Fitting an antibody to the phenylalanine--tRNA ligase beta subunit

This site on the phenylalanine--tRNA ligase beta subunit from Burkholderiales mixes oily and aromatic side chains with charged ones. A binder must cover the greasy surface while giving any polar group it buries a partner to replace water.

The target, possibly a single domain of the protein: MDFFDVKGDVQALCAGAGELDWSPSSHPALHPGRSAEAHLNGHVLGVVGELHPLWVQRYNLQQAPVVFELDAAMLQVQAMPAFQPINRMPMVQRDLAFQVSVAIRYADMEAAMRSALKNEPLCGIIRSAQIFDIFQPQGEAELKSIAFRLRLQDVQTLTDARVDAACNALIDVVTRATGAQLRH

The starting antibody Fv: VH: EVQLVESGGGLVQPGGSLRLSCAASGFDISDYIIHWVRQAPGKGLEWVAYILTYEGDTSYADSVKGRFTISADTSKNTAYLQMNSLRAEDTAVYYCARVEPPEEFSLSAILYPPIAYWGQGTLVTVSS VL: DIQMTQSPSSLSASVGDRVTITCRASQSVLRGLAWYQQKPGKAPKLLIYSASSLQSGVPSRFSGSRSGTDFTLTISSLQPEDFATYYCQQNFSGVQTFGQGTKVEIK

A model of the two together, with the target as the first chain:
């Protein structure tokens, strides 16, 4: 579970409680680039983020945990008490960049990835695949690059071999469905 | 023994500059957040800045932003406050301070590490 | 910036009295609130962190509590060494702020 999964969980907890907005967090215990302050109906609800590298180093953590704290009183209209990270096993992250025709819609890329996650047994450890960057390479008017962040987690520690197998299976499905080619 | 010793204070004219030093001993500043906090004579405490010395991430009070720069030299185990464009309202005792993070990793305790160790302070007087 | 408003500005009390000092934040700071004691000519001393956690070595007559954006420092039975100025500080935001202070004087 990464920073964006936790933001999604907060969004779900606040459904029906009002308008949830996000702003950059300046909280000193959190990573400055992967943290956010939650506002519910214009008021500070809480904070979500990866732990700052200072603390990751100090406590010799293998990777930065995603942490959050919310003001439970603001949520009492909906009576939602759960605010803890759900899965304590380490997340493994992989970024994939595809080069694809500009004619292929982002929705087509997402549909191919969802099909792989649903139908490919090797992809079962992939918890999400989300676009995090889109750009057009210099000098290539007919092509665009779409970067996806994969988050992988299992009930036990993942090996590099299982991660690679899952990623390769996903790449194969996406390539067949869209003609996309992996960059790197 | 945890110790913080400030130096570099003194008399300076408005518009002038000073550099304060905070020599740390008994701990490695690269493992902590270091703060500067000031107190004008007869007044309350005012937070000035902090640095997370491992990464160099900083934060400043609006009253000093753009004029003051906090920094650290981990090889000398020393933090600094460079103060430029000084004004009369900057006259204060300046304290260097360190947080006390939890000894064992604890998600509930790590979010709000308090300032627990303070230096003796160094006086900065800004007047003509 | 998050403003921290302490009340009262000063108070007079006798040894043995229960003393309550209040600090109000201009927005939610969650548990990001610490209390400090300062005596003349000395650096501040940490009493309470994370709104209600007692710092090691601080007497148990000191306690902290939170209700929304209102924070309270309580001294259950004031002792002669407790006459000092008390400050709250929010450390929820990267831009941190102290309250203006509350001076506790002997009656």
């Amino acid at each position: 579970m990464d920073f964006f999964d936790v933001k999604g969980d907060v969004q779900a907890l606040c459904a029906g409680a009002g308008e949830l907005d996000w702003s950059p967090s300046s909280h000193p215990a959190l990573h400055p680039g992967r943290s956010a302050e939650a506002h519910l109906n214009g008021h500070v609800l809480g904070v979500v983020g990866e732990l700052h590298p200072l603390w990751v180093q100090r406590y010799n953590l293998q990777q930065a945990p995603v942490v959050f704290e919310l003001d439970a009183a603001m949520l009492q209209v909906q009576a939602m008490p759960a605010f803890q990270p759900i899965n304590r096993m380490p997340m493994v992250q992989r970024d994939l960049a595809f080069q694809v025709s500009v004619a292929i819609r982002y929705a087509d890329m997402e549909a191919a990835m969802r099909s792989a996650l649903k139908n490919e047994p090797l992809c079962g450890i992939i918890r999400s695949a989300q676009i995090f960057d889109i750009f057009q390479p210099q000098g290539e008017a007919e092509l665009k690059s779409i970067a996806f962040r994969l988050r992988l987690q299992d009930v036990q520690t993942l090996t590099d071999a299982r991660v690679d197998a899952a990623c390769n299976a996903l790449i194969d499905v996406v390539t067949r469905a869209t003609g996309a080619q992996l960059r790197h | 023994e945890v110790q913080l010793v400030e130096s570099g204070g003194g008399l300076v004219q408005p518009g002038g500059s000073l550099r304060l030093s905070c020599a740390a001993s008994g701990f490695d500043i690269s493992d902590y957040i270091i703060h500067w906090v000031r107190q004008a004579p007869g007044k309350g405490l005012e937070w000035v800045a902090y640095i997370l010395t491992y990464e160099g991430d900083t934060s400043y009070a609006d009253s000093v932003k753009g004029r003051f720069t906090i920094s650290a030299d981990t090889s000398k185990n020393t933090a600094y406050l460079q103060m430029n464009s000084l004004r009369a309202e900057d006259t204060a005792v300046y304290y260097c301070a360190r947080v006390e993070p939890p000894e064992e990793f604890s998600l509930s305790a790590i979010l709000y590490p308090p300032i627990a160790y303070w230096g003796q302070g160094t006086l900065v007087t800004v007047s003509s | 910036d998050i403003q921290m408003t302490q009340s009262p500005s000063s108070l007079s009390a006798s040894v043995g009295d229960r003393v309550t000092i209040t600090c109000r934040a201009s927005q939610s700071v969650l548990r990001g609130l610490a209390w400090y004691q300062q005596k003349p000519g000395k650096a501040p001393k940490l009493l309470i962190y994370s709104a209600s956690s007692l710092q090691s070595g601080v007497p148990s007559r000191f306690s902290g509590s939170r209700s929304g954006t209102d924070f309270t420092l309580t001294i259950s039975s004031l002792q002669p060494e407790d006459f000092a100025t008390y400050y709250c500080q929010q450390n929820f935001s990267g831009v941190q702020t102290f309250g203006q202070g509350t001076k506790v004087e002997i009656k």

All structures and outcomes here come from computation, not from measured binding. Numbering is sequential along each chain. Binder residues are marked VH or VL, and unmarked residues belong to the target. Each candidate is built on and compared with the template, the best design so far.

What happens to affinity when VH Y50W, Y112R and P113L are introduced?

Prediction: Affinity rises, and this candidate becomes the template. VH Trp50 rests on Pro28 as the tyrosine did. VH Arg112 trades the old ring's contact with His27 and hydrogen bond to Glu69 for a salt bridge to Glu69. VH Leu113 reaches Pro28, Ala29 and Trp55, where proline only grazed Trp55. Charge pairing and fuller hydrophobic burial may both contribute.

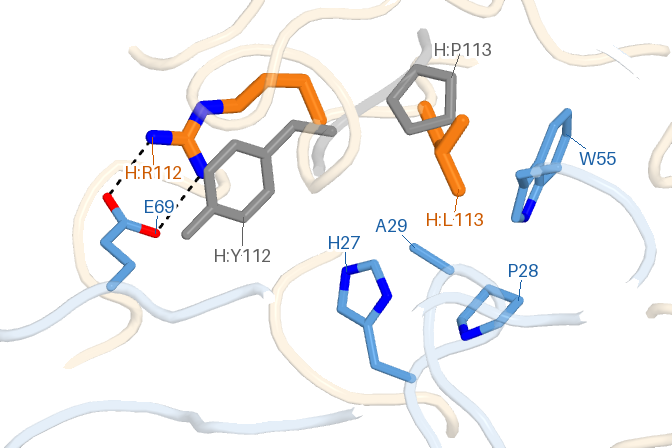
VH P113L and Y112R beside His27, Pro28, Ala29, Trp55 and Glu69, with old side chains gray, new ones orange and target residues blue. Only one of the repeated predictions is pictured each time, with dashes for its possible hydrogen bonds; the discussion ignores those that don't recur across predictions.

Is the VH D31A, Y54I, F105N candidate expected to keep, gain or lose binding?

Prediction: Likely to lose binding. VH position 31 stays peripheral. VH Ile54 keeps Leu54 but gives up Pro53 and the hydrogen bond to Gln57. VH Phe105 lay against Leu51, Tyr59 and Leu61, whereas the small, polar asparagine finds no lasting partner. Uncovering that greasy patch is a plausible cost.

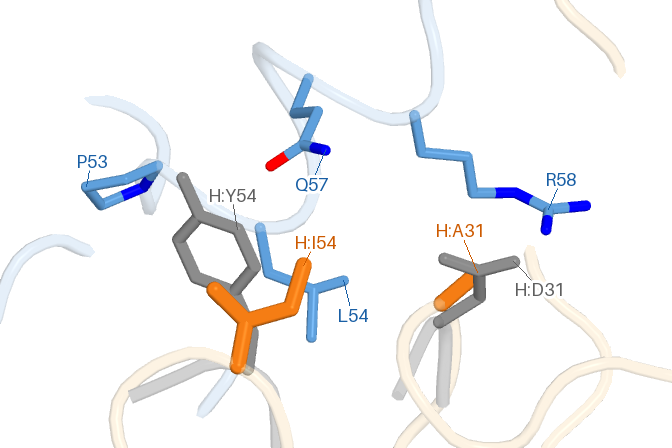
VH Y54I and D31A with Pro53, Leu54, Gln57 and Arg58.

Could VH L52I weaken the interaction?

Prediction: Unlikely; it should stay similar, and the template stands. Isoleucine touches Pro28, His52 and Leu54 just as leucine does, so this spot in CDR-H2 seems indifferent to where the side chain branches.

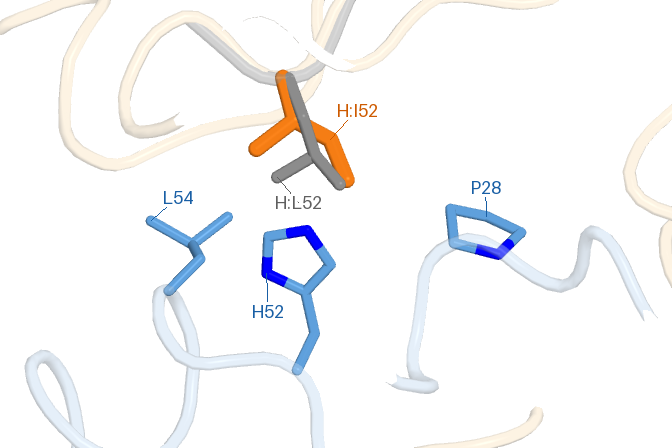
VH L52I near Pro28, His52 and Leu54, with the old binder laid onto the new pose.

What is the expected affinity change for VH E104R, R112Y and L113P?

Prediction: A decrease. VH position 104 only brushes Tyr59 with either charge. The two reversions replace the Glu69 salt bridge with a hydrogen bond and ring contact, and let go of Pro28, Ala29 and Trp55. VH Trp50 remains, which suggests that the earlier gain owes something to this CDR-H3 pair.

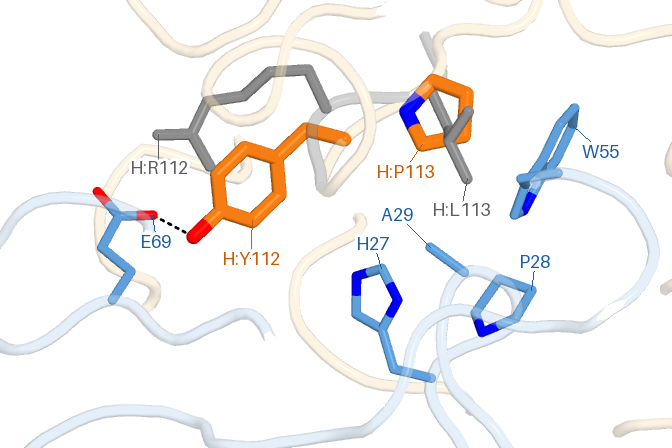
VH L113P and R112Y with His27, Pro28, Ala29, Trp55 and Glu69.

How does affinity respond to VH Y54N, E104G and L107R?

Prediction: Affinity holds steady, and the template is retained. VH Asn54 keeps only Leu54, VH Gly104 remains marginal, and VH Arg107 skims Pro65 and Val67, which leucine met more closely. These lost contacts apparently matter little, pointing back to VH F105N as the likelier source of that earlier drop.

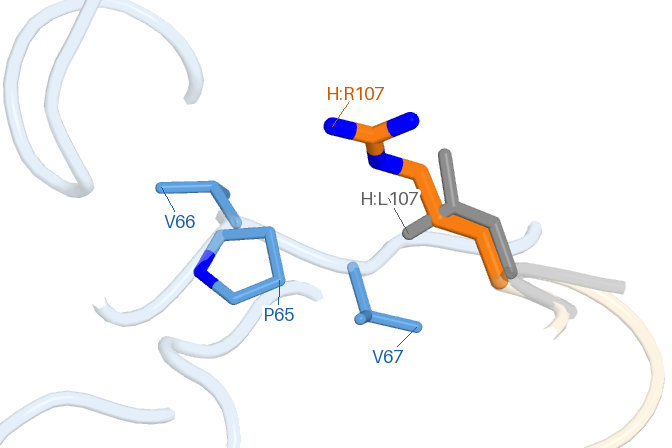
VH L107R beside Pro65, Val66 and Val67.

Should VH Y32W and W50M with VL F92H keep, gain or lose binding?

Prediction: Likely to lose binding. VH Trp32 still leans on Arg58 but lacks tyrosine's hydrogen bond to it, while VH Met50 maintains contact with Pro28. VL His92 hydrogen-bonds to Glu37 but abandons Val44 and Val47, which phenylalanine covered. The new polar contact may not repay these losses, though no single swap can be blamed.

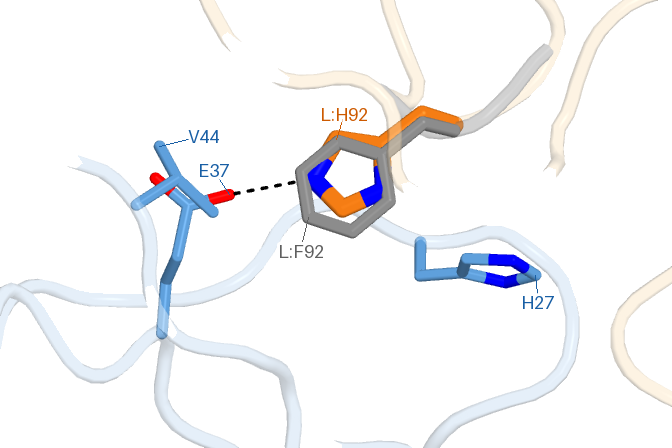
VL F92H near His27, Glu37 and Val44, with the old binder laid onto the new pose.

Could VL S28N weaken the interaction?

Prediction: Unlikely; it should strengthen it, and the swap enters the template. In CDR-L1, serine simply sits against Val44. Asparagine keeps that contact and hydrogen-bonds to both the Val44 backbone and Asp71, probably because its amide reaches farther. Nearby, VL Leu30 gains Gly46 and Leu70.

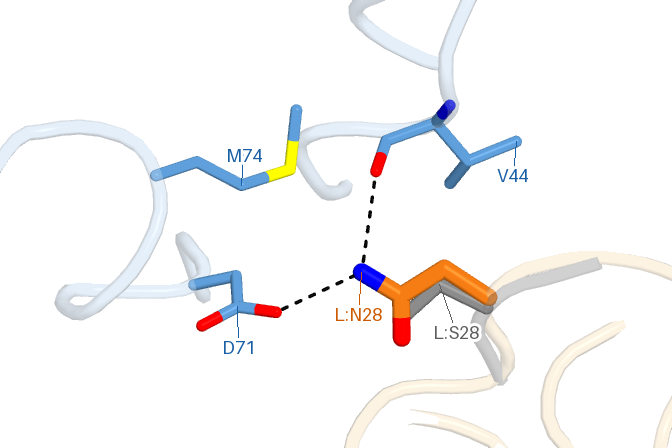
VL S28N with Val44, Asp71 and Met74.

What affinity change is expected from VH L111Q with VL Q27V and G94D?

Prediction: A large decrease. The candidate cannot be placed reliably on the target, so only the old contacts offer clues. VH Leu111 nestles among His27, Leu30 and Val67, a poor setting for a polar amide. VL Gly94 makes a backbone hydrogen bond to Ser26 that an added side chain could disturb. VL Gln27 is peripheral and a less likely cause.

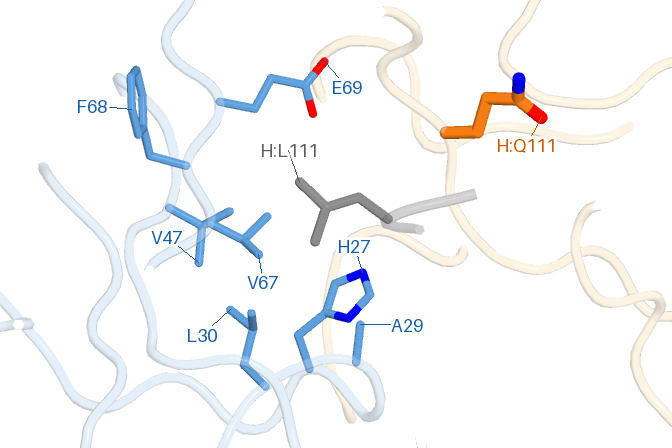
VH L111Q laid onto the template's pose, among His27, Ala29, Leu30, Val47, Val67 and Glu69.

What happens to affinity with VH E103M and R112Y plus VL Q27W?

Prediction: Affinity falls. VH Met103 and VL Trp27 stay at the fringe, like the residues they replace. VH Tyr112 again exchanges the Glu69 salt bridge for a hydrogen bond and ring contact, and its neighbor VH Leu111 slips off Leu30 and Val67. VL Arg31 picks up a salt bridge to Glu69, apparently without making up the loss.

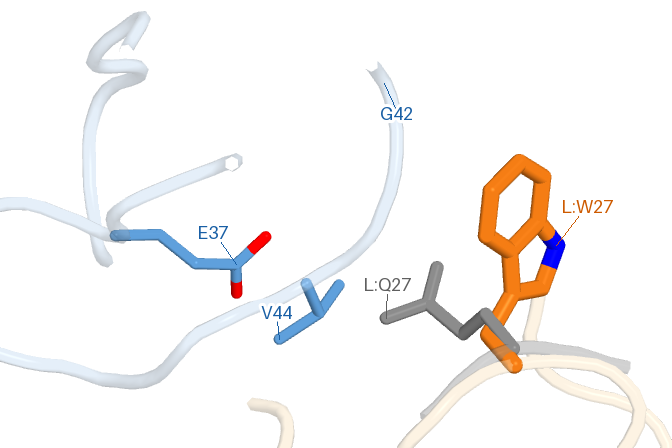
VL Q27W near Glu37, Gly42 and Val44.

Would VH L52I, Y54F and E55R keep, gain or lose binding?

Prediction: Likely to keep it, leaving the template unchanged. VH Ile52 preserves leucine's contacts, and VH Phe54 keeps the ring contacts without the hydrogen bond to Gln57. VH Arg55 touches Pro53 as well as His52. This stretch of CDR-H2 seems to accept even a reversed charge.

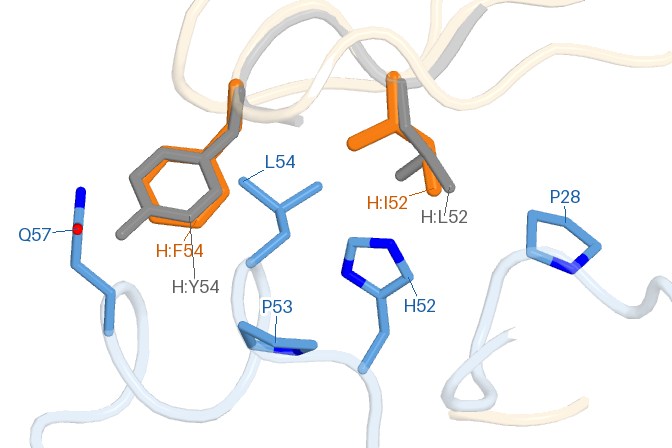
VH Y54F and L52I near Pro28, His52, Pro53, Leu54 and Gln57, with the old binder laid onto the new pose.

Could VH Y32E weaken the interaction?

Prediction: Yes, it likely weakens it. Glutamate forms a salt bridge with Arg58, but tyrosine offered both a hydrogen bond and a ring to lie against. Arg58 also ends up near the like-charged VH Arg98, and VH Ile33 loses Pro28. A salt bridge need not be worth the packing it displaces.

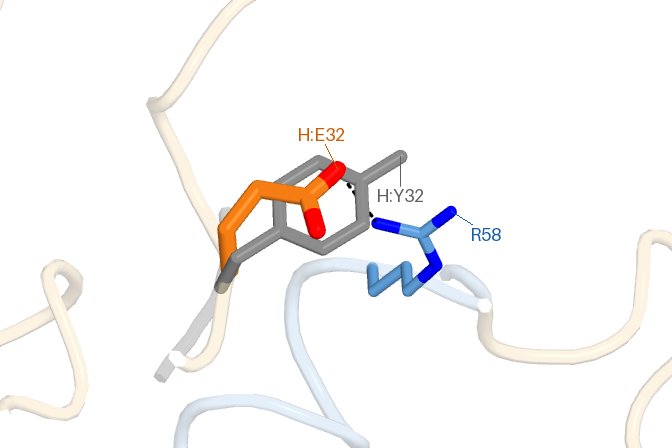
VH Y32E beside Arg58.

What is the expected affinity change for VH Y54V and L111Y with VL N28H?

Prediction: A large decrease. VH Tyr111 touches Glu69 instead of His27, Leu30 and Val67, and the backbone hydrogen bond to His27 disappears, suggesting that the ring does not fit leucine's niche. VL His28 keeps Asp71 and reaches Met74 but loses the Val44 backbone bond. VH Val54 retains only a slight touch on Leu54. VH position 111 is the main suspect, although it is never changed alone.

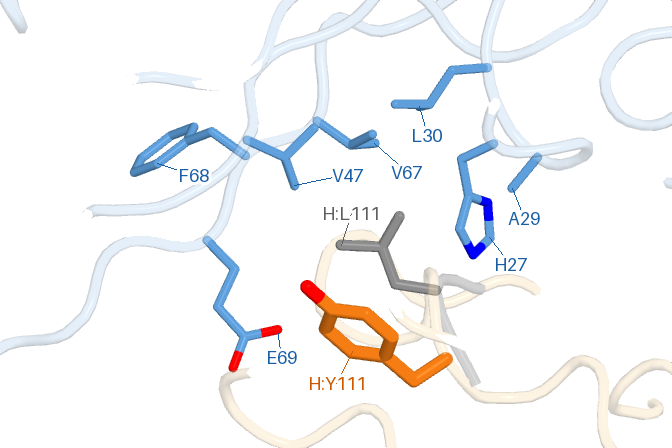
VH L111Y with His27, Ala29, Leu30, Val47, Val67 and Glu69.

How does affinity respond to VH L52I, V99I and L107Y?

Prediction: Affinity rises, and all three swaps join the template. VH Ile52 keeps the same partners, and VH Ile99 just reaches Trp55. Where leucine touched only Pro65, VH Tyr107 spans Pro65, Val67 and Ile134, with a backbone hydrogen bond to Asp133. VH Glu104 also gains a salt bridge to Arg183. Since VH L52I was neutral alone, the tyrosine's wider footprint is the likeliest explanation.

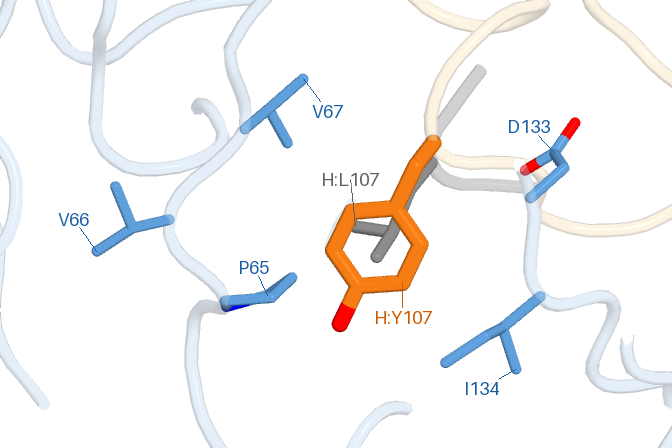
VH L107Y near Pro65, Val66, Val67, Asp133 and Ile134, with the old binder laid onto the new pose.

Is VH P102Y expected to keep, gain or lose binding?

Prediction: Likely to lose binding, by a wide margin, with no dependable bound structure emerging. VH Pro102 makes a backbone hydrogen bond to Tyr59. Its rigid ring may hold CDR-H3 in shape, and tyrosine could loosen or crowd the loop.

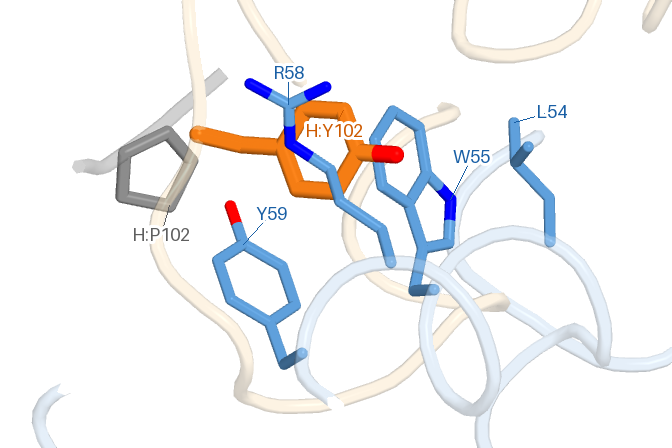
VH P102Y laid onto the template's pose, near Leu54, Trp55, Arg58 and Tyr59.

The best design carries VH Y50W, L52I, V99I, L107Y, Y112R and P113L with VL S28N, and is predicted to bind far better than the start: VH: EVQLVESGGGLVQPGGSLRLSCAASGFDISDYIIHWVRQAPGKGLEWVAWIITYEGDTSYADSVKGRFTISADTSKNTAYLQMNSLRAEDTAVYYCARIEPPEEFSYSAILRLPIAYWGQGTLVTVSS VL: DIQMTQSPSSLSASVGDRVTITCRASQNVLRGLAWYQQKPGKAPKLLIYSASSLQSGVPSRFSGSRSGTDFTLTISSLQPEDFATYYCQQNFSGVQTFGQGTKVEIK

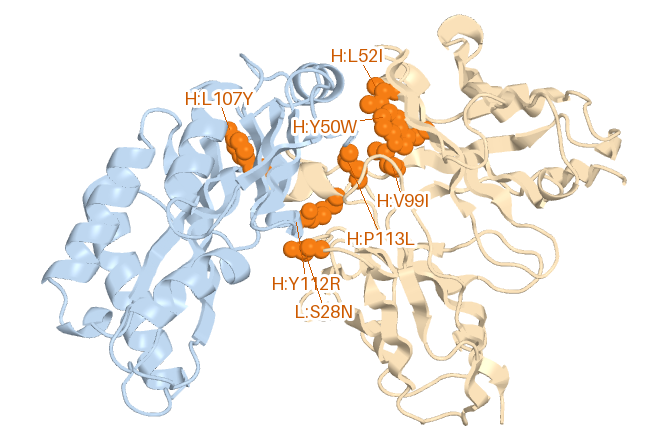
The final complex, with the target pale blue, the binder pale orange and side chains that differ from the start as orange spheres.

What does this target want from a binder?

The predictions favor a largely hydrophobic CDR-H3: VH Phe105 over Leu51, Tyr59 and Leu61, VH Tyr107 extending to Ile134, VH Leu111 between His27, Leu30 and Val67, and VH Leu113 against Pro28 and Trp55. VL Phe92 covers Val44 and Val47. The favored polar partners are VH Arg112 for Glu69, VH Tyr32 for Arg58, and VL Asn28 for Asp71 and the Val44 backbone. VH positions 52, 54 and 55 look more forgiving.

The predictions argue against replacing VH Pro102 with tyrosine or VH Tyr32 with glutamate. Less certainly, since these swaps come in groups, they disfavor polar or bulky residues at VH 111, polar ones at VH 105 and VL 92, and aspartate in place of VL Gly94.